Researcher: The target is a cytochrome c domain-containing protein: MSGFATLCGRLAGAGVLAGLLLSSGPAGADAVALGRQVFLEQAEPRCGACHTLADAGTTGQVGPVLDELKPDAGRVKAAVQNGIGVMPAFEDLTPEQVEAVSAYVAAVAGKAR

The starting antibody Fv, numbered sequentially along each chain, is: VH: QVQLKQSDAELVKPGASVKISCKASGYTYIYFFMHWVKQKPEQGLDWIGYIFFESGKTKYNEKFKDKVTLTADKSSSTASMHLNSLTSEDSAVYFCKRDEYKSDYWGQGTTLTVSS VL: DILMTQSHKFMSTSVGDRVSITCKASQDVLDNLAWYQQKPGRSPKVLIYSASTRHTGVPDRFTGSGSGTDFTLTISNVQSEDLTDYFCQQSLKSRYTFGVGTKLELK

The two are predicted to dock like this:
Amino acid sequence: MSGFATLCGRLAGAGVLAGLLLSSGPAGADAVALGRQVFLEQAEPRCGACHTLADAGTTGQVGPVLDELKPDAGRVKAAVQNGIGVMPAFEDLTPEQVEAVSAYVAAVAGKAR
Amino acid sequence: QVQLKQSDAELVKPGASVKISCKASGYTYIYFFMHWVKQKPEQGLDWIGYIFFESGKTKYNEKFKDKVTLTADKSSSTASMHLNSLTSEDSAVYFCKRDEYKSDYWGQGTTLTVSS
Amino acid sequence: DILMTQSHKFMSTSVGDRVSITCKASQDVLDNLAWYQQKPGRSPKVLIYSASTRHTGVPDRFTGSGSGTDFTLTISNVQSEDLTDYFCQQSLKSRYTFGVGTKLELK
Repeated sequence: MSGFATLCGRLAGAGVLAGLLLSSGPAGADAVALGRQVFLEQAEPRCGACHTLADAGTTGQVGPVLDELKPDAGRVKAAVQNGIGVMPAFEDLTPEQVEAVSAYVAAVAGKAR
Repeated sequence: QVQLKQSDAELVKPGASVKISCKASGYTYIYFFMHWVKQKPEQGLDWIGYIFFESGKTKYNEKFKDKVTLTADKSSSTASMHLNSLTSEDSAVYFCKRDEYKSDYWGQGTTLTVSS
Repeated sequence: DILMTQSHKFMSTSVGDRVSITCKASQDVLDNLAWYQQKPGRSPKVLIYSASTRHTGVPDRFTGSGSGTDFTLTISNVQSEDLTDYFCQQSLKSRYTFGVGTKLELK
């Protein structure tokens, strides 16, 4: 980011560096981004297959609409770790993934623009 | 409305294998869990496992892990349970059930009799 | 496995009575508890999920209560069609186990 000012005289960018192209971990990634990725791609089955969450662009209706339920992070974590009713426990997610998806859902559910 | 139609009763010999099928009709949404349950008289119900219909991801009760294989065929809307190496202890009624928020769907049951 | 114990295999009642069927878990299952009804020769039918939430279309006379390890299904104003089998099911960590059932009979 801040390296763009160097663009004028330098080719390099940054691309380099640093964090660069840190394909395995690009600079700037954060817990919200991880939580969204868990929700959309990493959980099996994918959370959006069963849940509607507008921020994620999903429309699944097998489970409750998360924008209406507006669960806090603790409620999401408990459901993911323990299962609830027809929702299974997600035992293959790491603790980091569980925390990230819980925080993500709690932060975005029911948040109108 | 979803309906689950199971295959007909089976009479088989010990040592054989069998496939019990469960065809979903009505509602065609494929993002659901199909569960399988065993019921023996006077012994209640045993959960066998589930399959997520869209992906084929399974979870088994450890008790049945080496006995049962669950599969799903999206094109025919059919889930199947394969039981191997049958013994008289496998004689039971087997149910498929589809779990959804606000909805509870069960097949009619399939009676398996393992007899020499 | 989490054992689900229904202490009475049989209970006798009369039409119009109030009866309570109990279910005890061998460890804390939170609210991950459902109640099912099953008539002879039929598949089970859910009555209550999440310990106390009545499933769609289930009459108000069916009430679920409890949490953790001790759960109760109460049937008020028992009807003749209610004289059948009831069992509980826990779903904690998607490792489902069932009680062996309680048969409700005419006194």

Modeller: All structures and binding changes here come from a model's assessment of each predicted interface, not from measurement.

Researcher: What does heavy-chain tyrosine 101 to serine do? This CDR-H3 residue makes a backbone hydrogen bond with target Val62 and rests against Gly63 and Pro64.

Modeller: It performs about like the starting design, which remains the incumbent. Serine hydrogen-bonds to Val62's backbone but gives up the packing. Heavy-chain Tyr29 and light-chain Asn32 also lose hydrogen bonds to the target, so these contacts and the ring seem dispensable here.

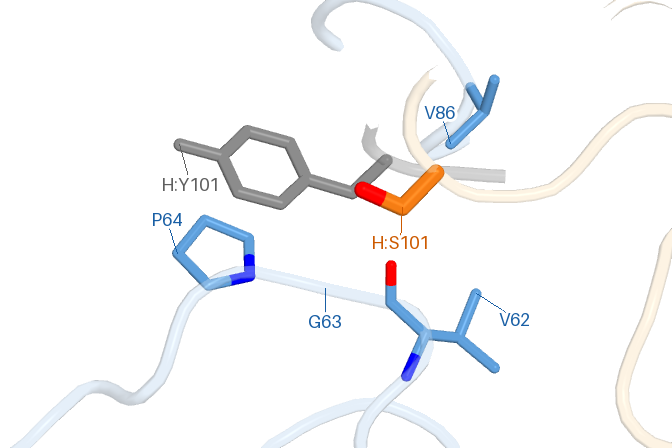
Heavy-chain tyrosine 101 to serine near target Val62, Gly63 and Pro64, with the old side chain gray, the new one orange and target residues blue. The close-ups each come from a single predicted structure, whose polar contacts are dashed; the discussion ignores those that don't recur across predictions.

Researcher: What about heavy-chain glutamate 54 to leucine and tyrosine 101 to arginine, with light-chain lysine 93 to valine? Glu54 has no steady contact, Tyr101 lies along target Val62 to Pro64, and Lys93 hydrogen-bonds to target Gln81 and Asn82.

Modeller: This variant underperforms badly in silico. No reliable pose emerges, so the cause is unclear, though valine's side chain cannot hydrogen-bond as lysine's can.

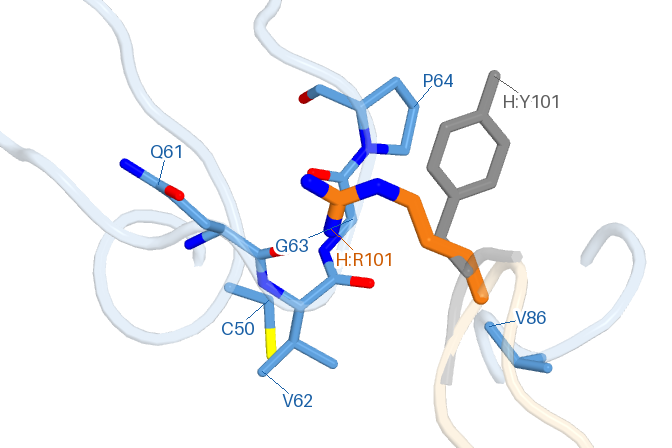
Heavy-chain tyrosine 101 to arginine, overlaid on the earlier pose near target Val62, Gly63 and Pro64.

Researcher: Take heavy-chain tyrosine 31 to methionine, phenylalanine 33 to tyrosine and aspartate 99 to isoleucine. The old residues contact target Ala49, Pro45 and Pro88, and Val86, respectively.

Modeller: Together they are predicted to weaken binding greatly, and the placement becomes uncertain. A new hydroxyl might fit poorly against the prolines, but no mutation can be singled out.

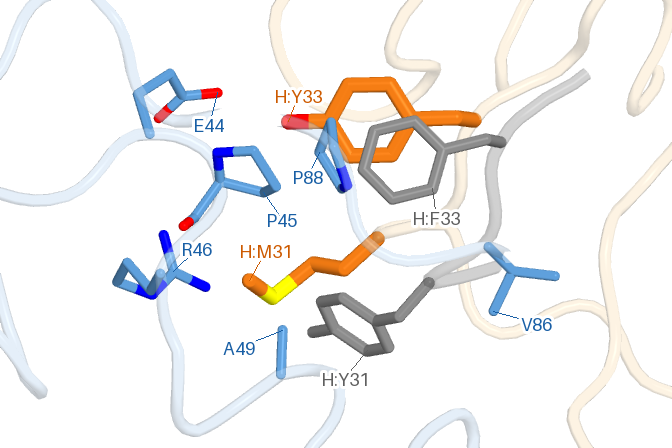
Heavy-chain phenylalanine 33 to tyrosine and tyrosine 31 to methionine, overlaid on the earlier pose near target Pro45, Ala49 and Pro88.

Researcher: And light-chain asparagine 32 to serine, serine 91 to threonine and leucine 92 to phenylalanine? Asn32 hydrogen-bonds to target Gly83's backbone, Ser91 grazes Asn82 and Gly85, and Leu92 sits against Asn82.

Modeller: That set is expected to hurt, so the starting design stays. Without a dependable pose, I can only suggest that extra bulk at 91 and 92 crowds this stretch of the target.

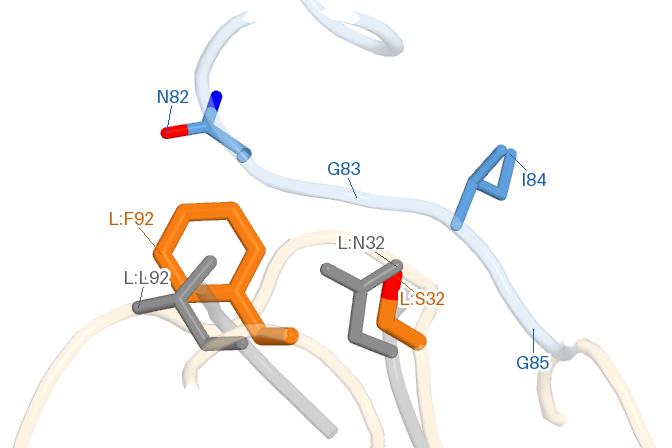
Light-chain asparagine 32 to serine and leucine 92 to phenylalanine, overlaid on the earlier pose beside target Asn82 to Gly85.

Researcher: How about heavy-chain tyrosine 31 to histidine, phenylalanine 52 to tryptophan and aspartate 99 to alanine? The originals touch target Ala49, Pro45 and Val86, in that order.

Modeller: The variant outperforms in silico and becomes the incumbent. His31 and Ala99 keep those contacts, while Trp52 spans target Pro45, Ala49 and Cys50. Heavy-chain Glu54 gains a salt bridge to target Arg46. The broader ring and the removal of a charge beside nonpolar Val86 may both help, but their effects are not separated.

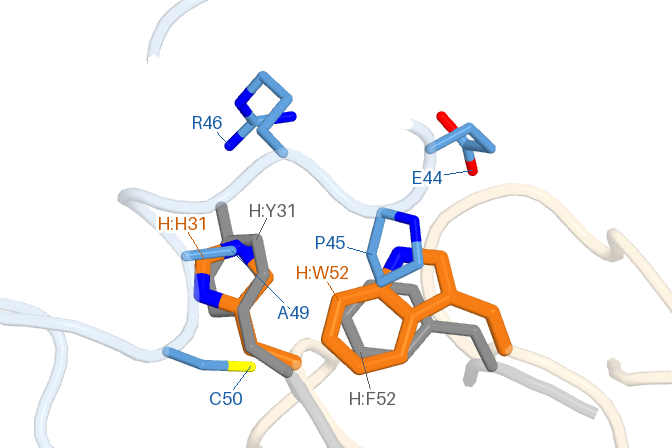
Heavy-chain phenylalanine 52 to tryptophan and tyrosine 31 to histidine near target Pro45, Ala49 and Cys50.

Researcher: What of heavy-chain tyrosine 29 to serine, in CDR-H1? In the incumbent, that tyrosine has no steady target contact.

Modeller: It is predicted to strengthen binding and is carried forward. Serine makes no steady contact either, and light-chain Asn32 loses its hydrogen bond to target Gly83. The contacts don't explain the gain.

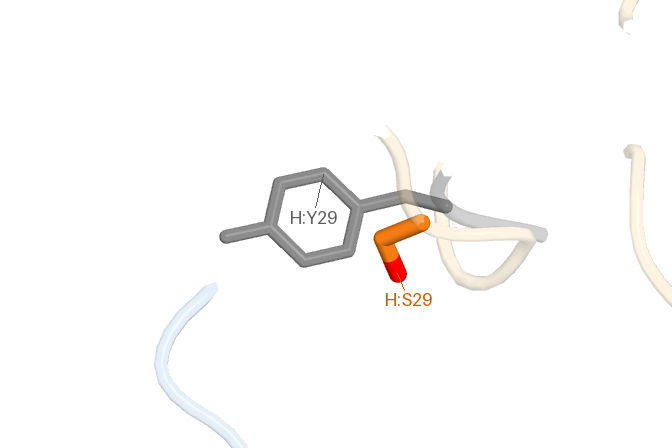
Heavy-chain tyrosine 29 to serine, with no target residue close enough to draw.

Researcher: Consider heavy-chain tyrosine 50 to glycine and glutamate 54 to aspartate, plus light-chain arginine 95 to glycine. Tyr50 lies against target Pro88, while Glu54 and Arg95 form salt bridges with target Arg46 and Glu91, respectively.

Modeller: These are expected to hurt severely, and no trustworthy pose is found. Glycine removes the ring that met Pro88, and the shorter aspartate may not reach Arg46, but the cause is unresolved.

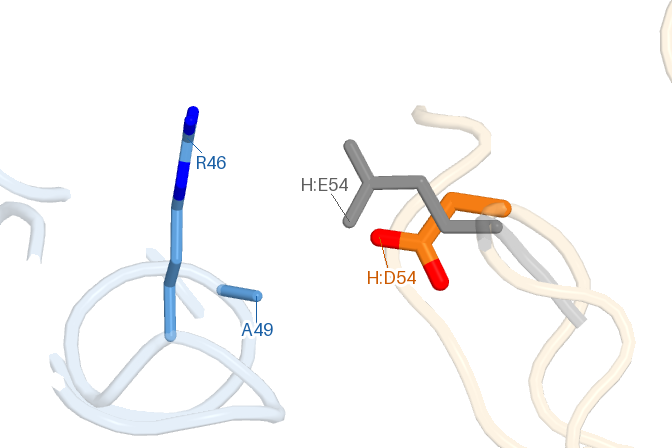
Heavy-chain glutamate 54 to aspartate near target Arg46 and Ala49.

Researcher: What if heavy-chain tyrosine 50 to tryptophan is the only mutation, at that same contact with Pro88?

Modeller: Predicted binding is essentially unchanged, and the incumbent stays. Tryptophan also rests on Pro88, and light-chain Asn32 regains its bond to target Gly83. Either aromatic face appears to suit the proline ring.

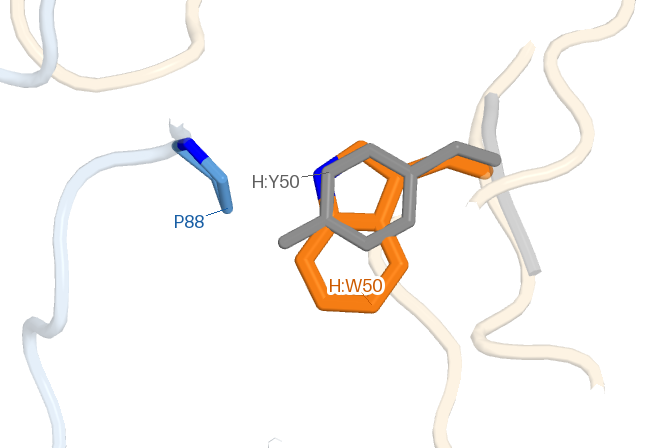
Heavy-chain tyrosine 50 to tryptophan beside target Pro88.

Researcher: And heavy-chain tyrosine 101 to tryptophan, where tyrosine bonds to target Val62's backbone and covers Gly63 and Pro64?

Modeller: It ties with the incumbent in silico and is not kept. Tryptophan reproduces those contacts. Since serine was also tolerated, the hydrogen bond to Val62 may matter more than side-chain size.

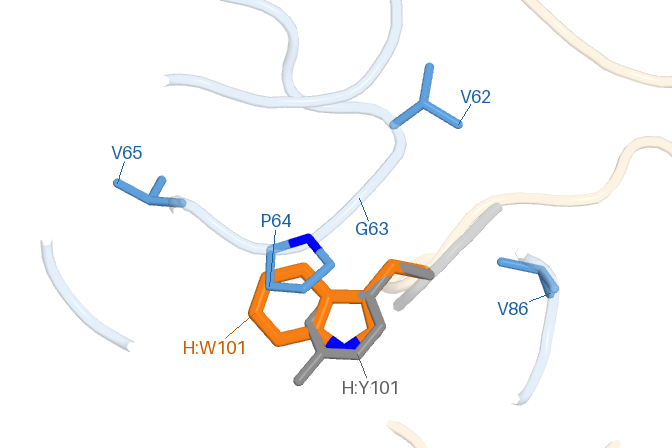
Heavy-chain tyrosine 101 to tryptophan near target Val62, Gly63 and Pro64.

Researcher: Suppose heavy-chain tyrosine 101 to valine comes with light-chain serine 50 to arginine and tyrosine 96 to proline. Tyr101 has those same contacts, Ser50 brushes target Ile84, and Tyr96 just reaches target Pro88.

Modeller: The combination is predicted to weaken binding. Val101 only skims target Val62 and Val86, without the hydrogen bond, and heavy-chain Ala99 loses its packing against Val86. Light-chain Pro96 has no steady contact, and Arg50 meets Ile84 but brings its positive charge near target Arg75. Repulsion and a looser CDR-H3 could both contribute.

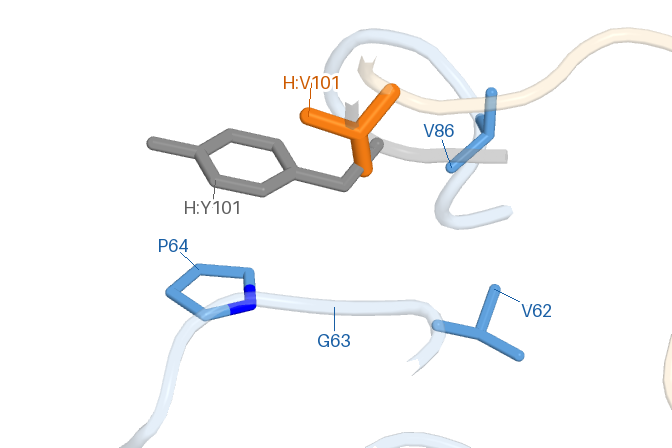
Heavy-chain tyrosine 101 to valine near target Val62, Pro64 and Val86.

Researcher: What about heavy-chain lysine 57 to tryptophan and tyrosine 101 to valine, with light-chain asparagine 32 to tyrosine? Lys57 lies against target Glu44, hydrogen-bonds to its backbone and forms a salt bridge with Asp92. Tyr101 holds target Val62 to Pro64, and Asn32 lightly touches Asn82 to Gly85.

Modeller: In silico, this underperforms by a wide margin, and the antibody adopts a different pose. Trp57 has no steady contact. Val101 makes its backbone hydrogen bond with target Gln61 instead, packing there and on Gly63 and Pro64, while light-chain Tyr32 meets Ile84. Losing a positive charge between acidic residues is a plausible cause, though not an isolated one.

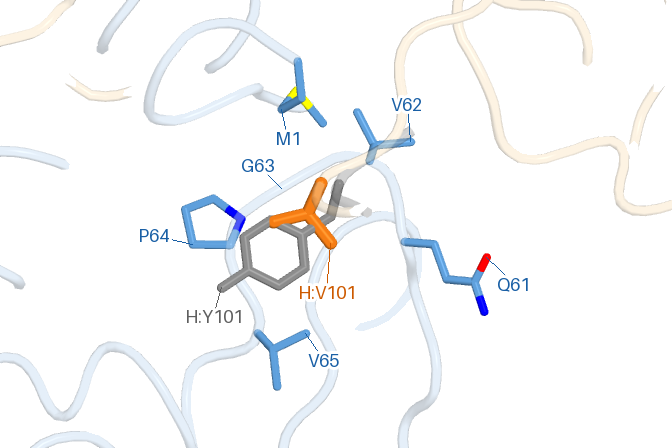
Heavy-chain tyrosine 101 to valine near target Gln61, Gly63 and Pro64, with the old binder overlaid on the new pose.

Researcher: Take heavy-chain tyrosine 50 to tryptophan and glutamate 100 to threonine, with light-chain serine 50 to alanine. Tyr50 contacts target Pro88, Glu100 grazes Val62 and Val86, and Ser50 brushes Ile84.

Modeller: This is expected to help, and it becomes the incumbent. Trp50 keeps Pro88, Thr100 settles against Val62, and light-chain Ala50 against Ile84, although heavy-chain Ala99 loses its packing on Val86. Tryptophan alone made little difference, so the gain may come from less polar side chains facing valine and isoleucine, or from the combination.

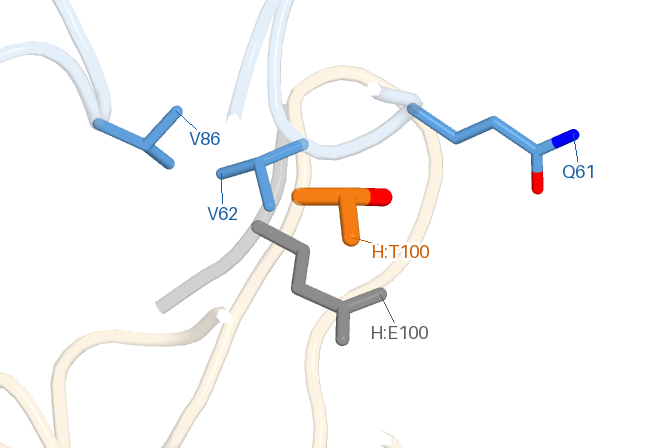
Heavy-chain glutamate 100 to threonine near target Gln61, Val62 and Val86.

Researcher: How does light-chain lysine 93 to proline fare? Lys93 hydrogen-bonds to target Asn82, including backbone to backbone.

Modeller: Binding is predicted to weaken. Proline only grazes Asn82, and the pose shifts. In the light chain, Asn32 now meets target Ile84 and Ser91 packs and bonds with Gly85, but Ala50 loses Ile84, Leu92 loses Asn82, and Ser94 loses its bond to Ala89. Proline has no backbone NH and restricts the loop, which probably disrupts the pairing with Asn82.

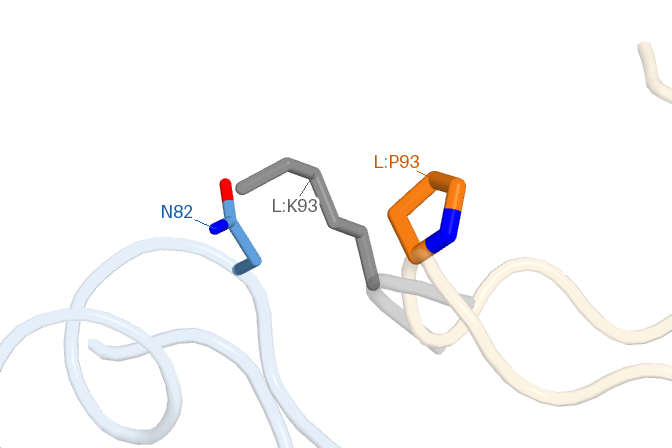
Light-chain lysine 93 to proline beside target Asn82, with the old binder overlaid on the new pose.

Researcher: And heavy-chain phenylalanine 33 to tyrosine, with light-chain asparagine 32 to leucine and leucine 92 to phenylalanine? Phe33 sits against target Pro45 and Pro88, Asn32 skims Asn82 to Ile84, and Leu92 rests on Asn82.

Modeller: The variant underperforms heavily in silico, with a shifted pose. Tyr33 keeps the prolines and Leu32 reaches Ile84, but Phe92 hardly meets Asn82. Light-chain Ala50 loses Ile84, and Lys93 and Ser94 lose their bonds to the target backbone. Tyr33 and Phe92 each appeared in an earlier underperforming variant, so both are suspect, though neither is tested alone.

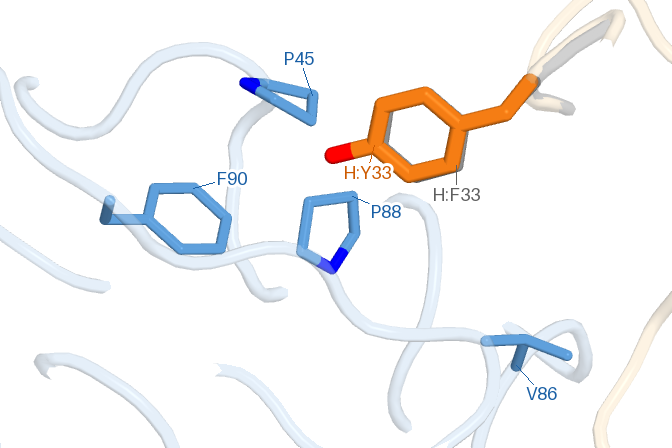
Heavy-chain phenylalanine 33 to tyrosine near target Pro45, Val86, Pro88 and Phe90.

Researcher: What does light-chain arginine 95 to glycine do by itself? Arg95 forms a salt bridge with target Glu91.

Modeller: It is about neutral in silico, so the incumbent stays. Glycine makes no steady contact, suggesting the bridge is expendable, perhaps because heavy-chain Lys59 also pairs with Glu91. The earlier variant containing this mutation therefore more likely suffered from its heavy-chain changes at 50 or 54.

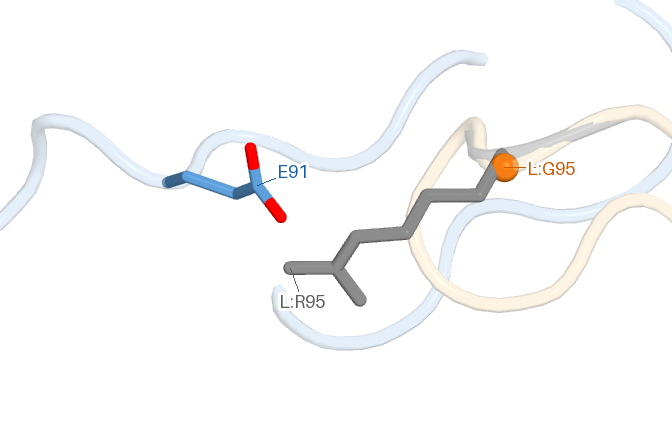
Light-chain arginine 95 to glycine beside target Glu91.

Researcher: Which design is best overall?

Modeller: The incumbent, with heavy-chain Ser29, His31, Trp50, Trp52, Ala99 and Thr100, and light-chain Ala50. It far outperforms the start in silico, with a confidently predicted interface. Its sequence is: VH: QVQLKQSDAELVKPGASVKISCKASGYTSIHFFMHWVKQKPEQGLDWIGWIWFESGKTKYNEKFKDKVTLTADKSSSTASMHLNSLTSEDSAVYFCKRATYKSDYWGQGTTLTVSS VL: DILMTQSHKFMSTSVGDRVSITCKASQDVLDNLAWYQQKPGRSPKVLIYAASTRHTGVPDRFTGSGSGTDFTLTISNVQSEDLTDYFCQQSLKSRYTFGVGTKLELK

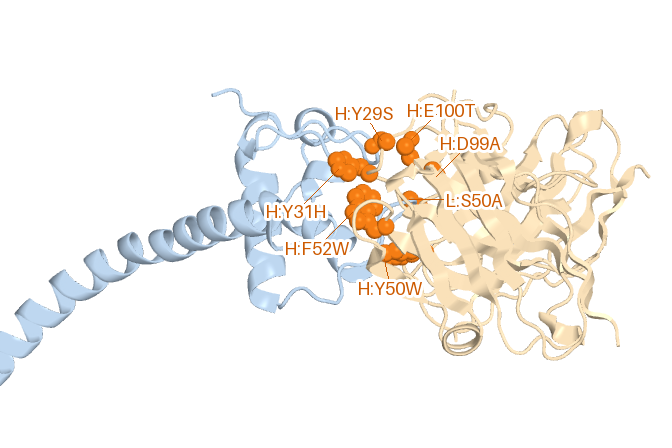
The final complex, with the target pale blue, the binder pale orange and the changed side chains as orange spheres.

Researcher: What does this target want from a binder?

Modeller: The predictions favor aromatic rings at heavy-chain 33, 50 and 52, covering target Pro45, Pro88, Ala49 and Cys50. They favor complementary charges alongside, with heavy-chain Glu54 facing target Arg46, Lys57 facing Glu44 and Asp92, and Lys59 facing Glu91. Small, uncharged residues suit heavy-chain 99 and 100 and light-chain 50, near the target's valines and Ile84, although that evidence comes from grouped mutations.

Hydrogen bonds to the target backbone also appear to carry the interface: heavy-chain 101 to Val62, with serine, tyrosine or tryptophan, and light-chain Lys93 and Ser94 to Asn82 and Ala89. Heavy-chain 29 does better as serine than as tyrosine, and light-chain Arg95 seems optional.

The predictions argue most directly against proline at light-chain 93. More tentatively, they discourage stripping the heavy-chain ring at 50 or charge at 57, adding a hydroxyl at heavy-chain 33, enlarging light-chain Leu92, and placing a positive charge near target Arg75.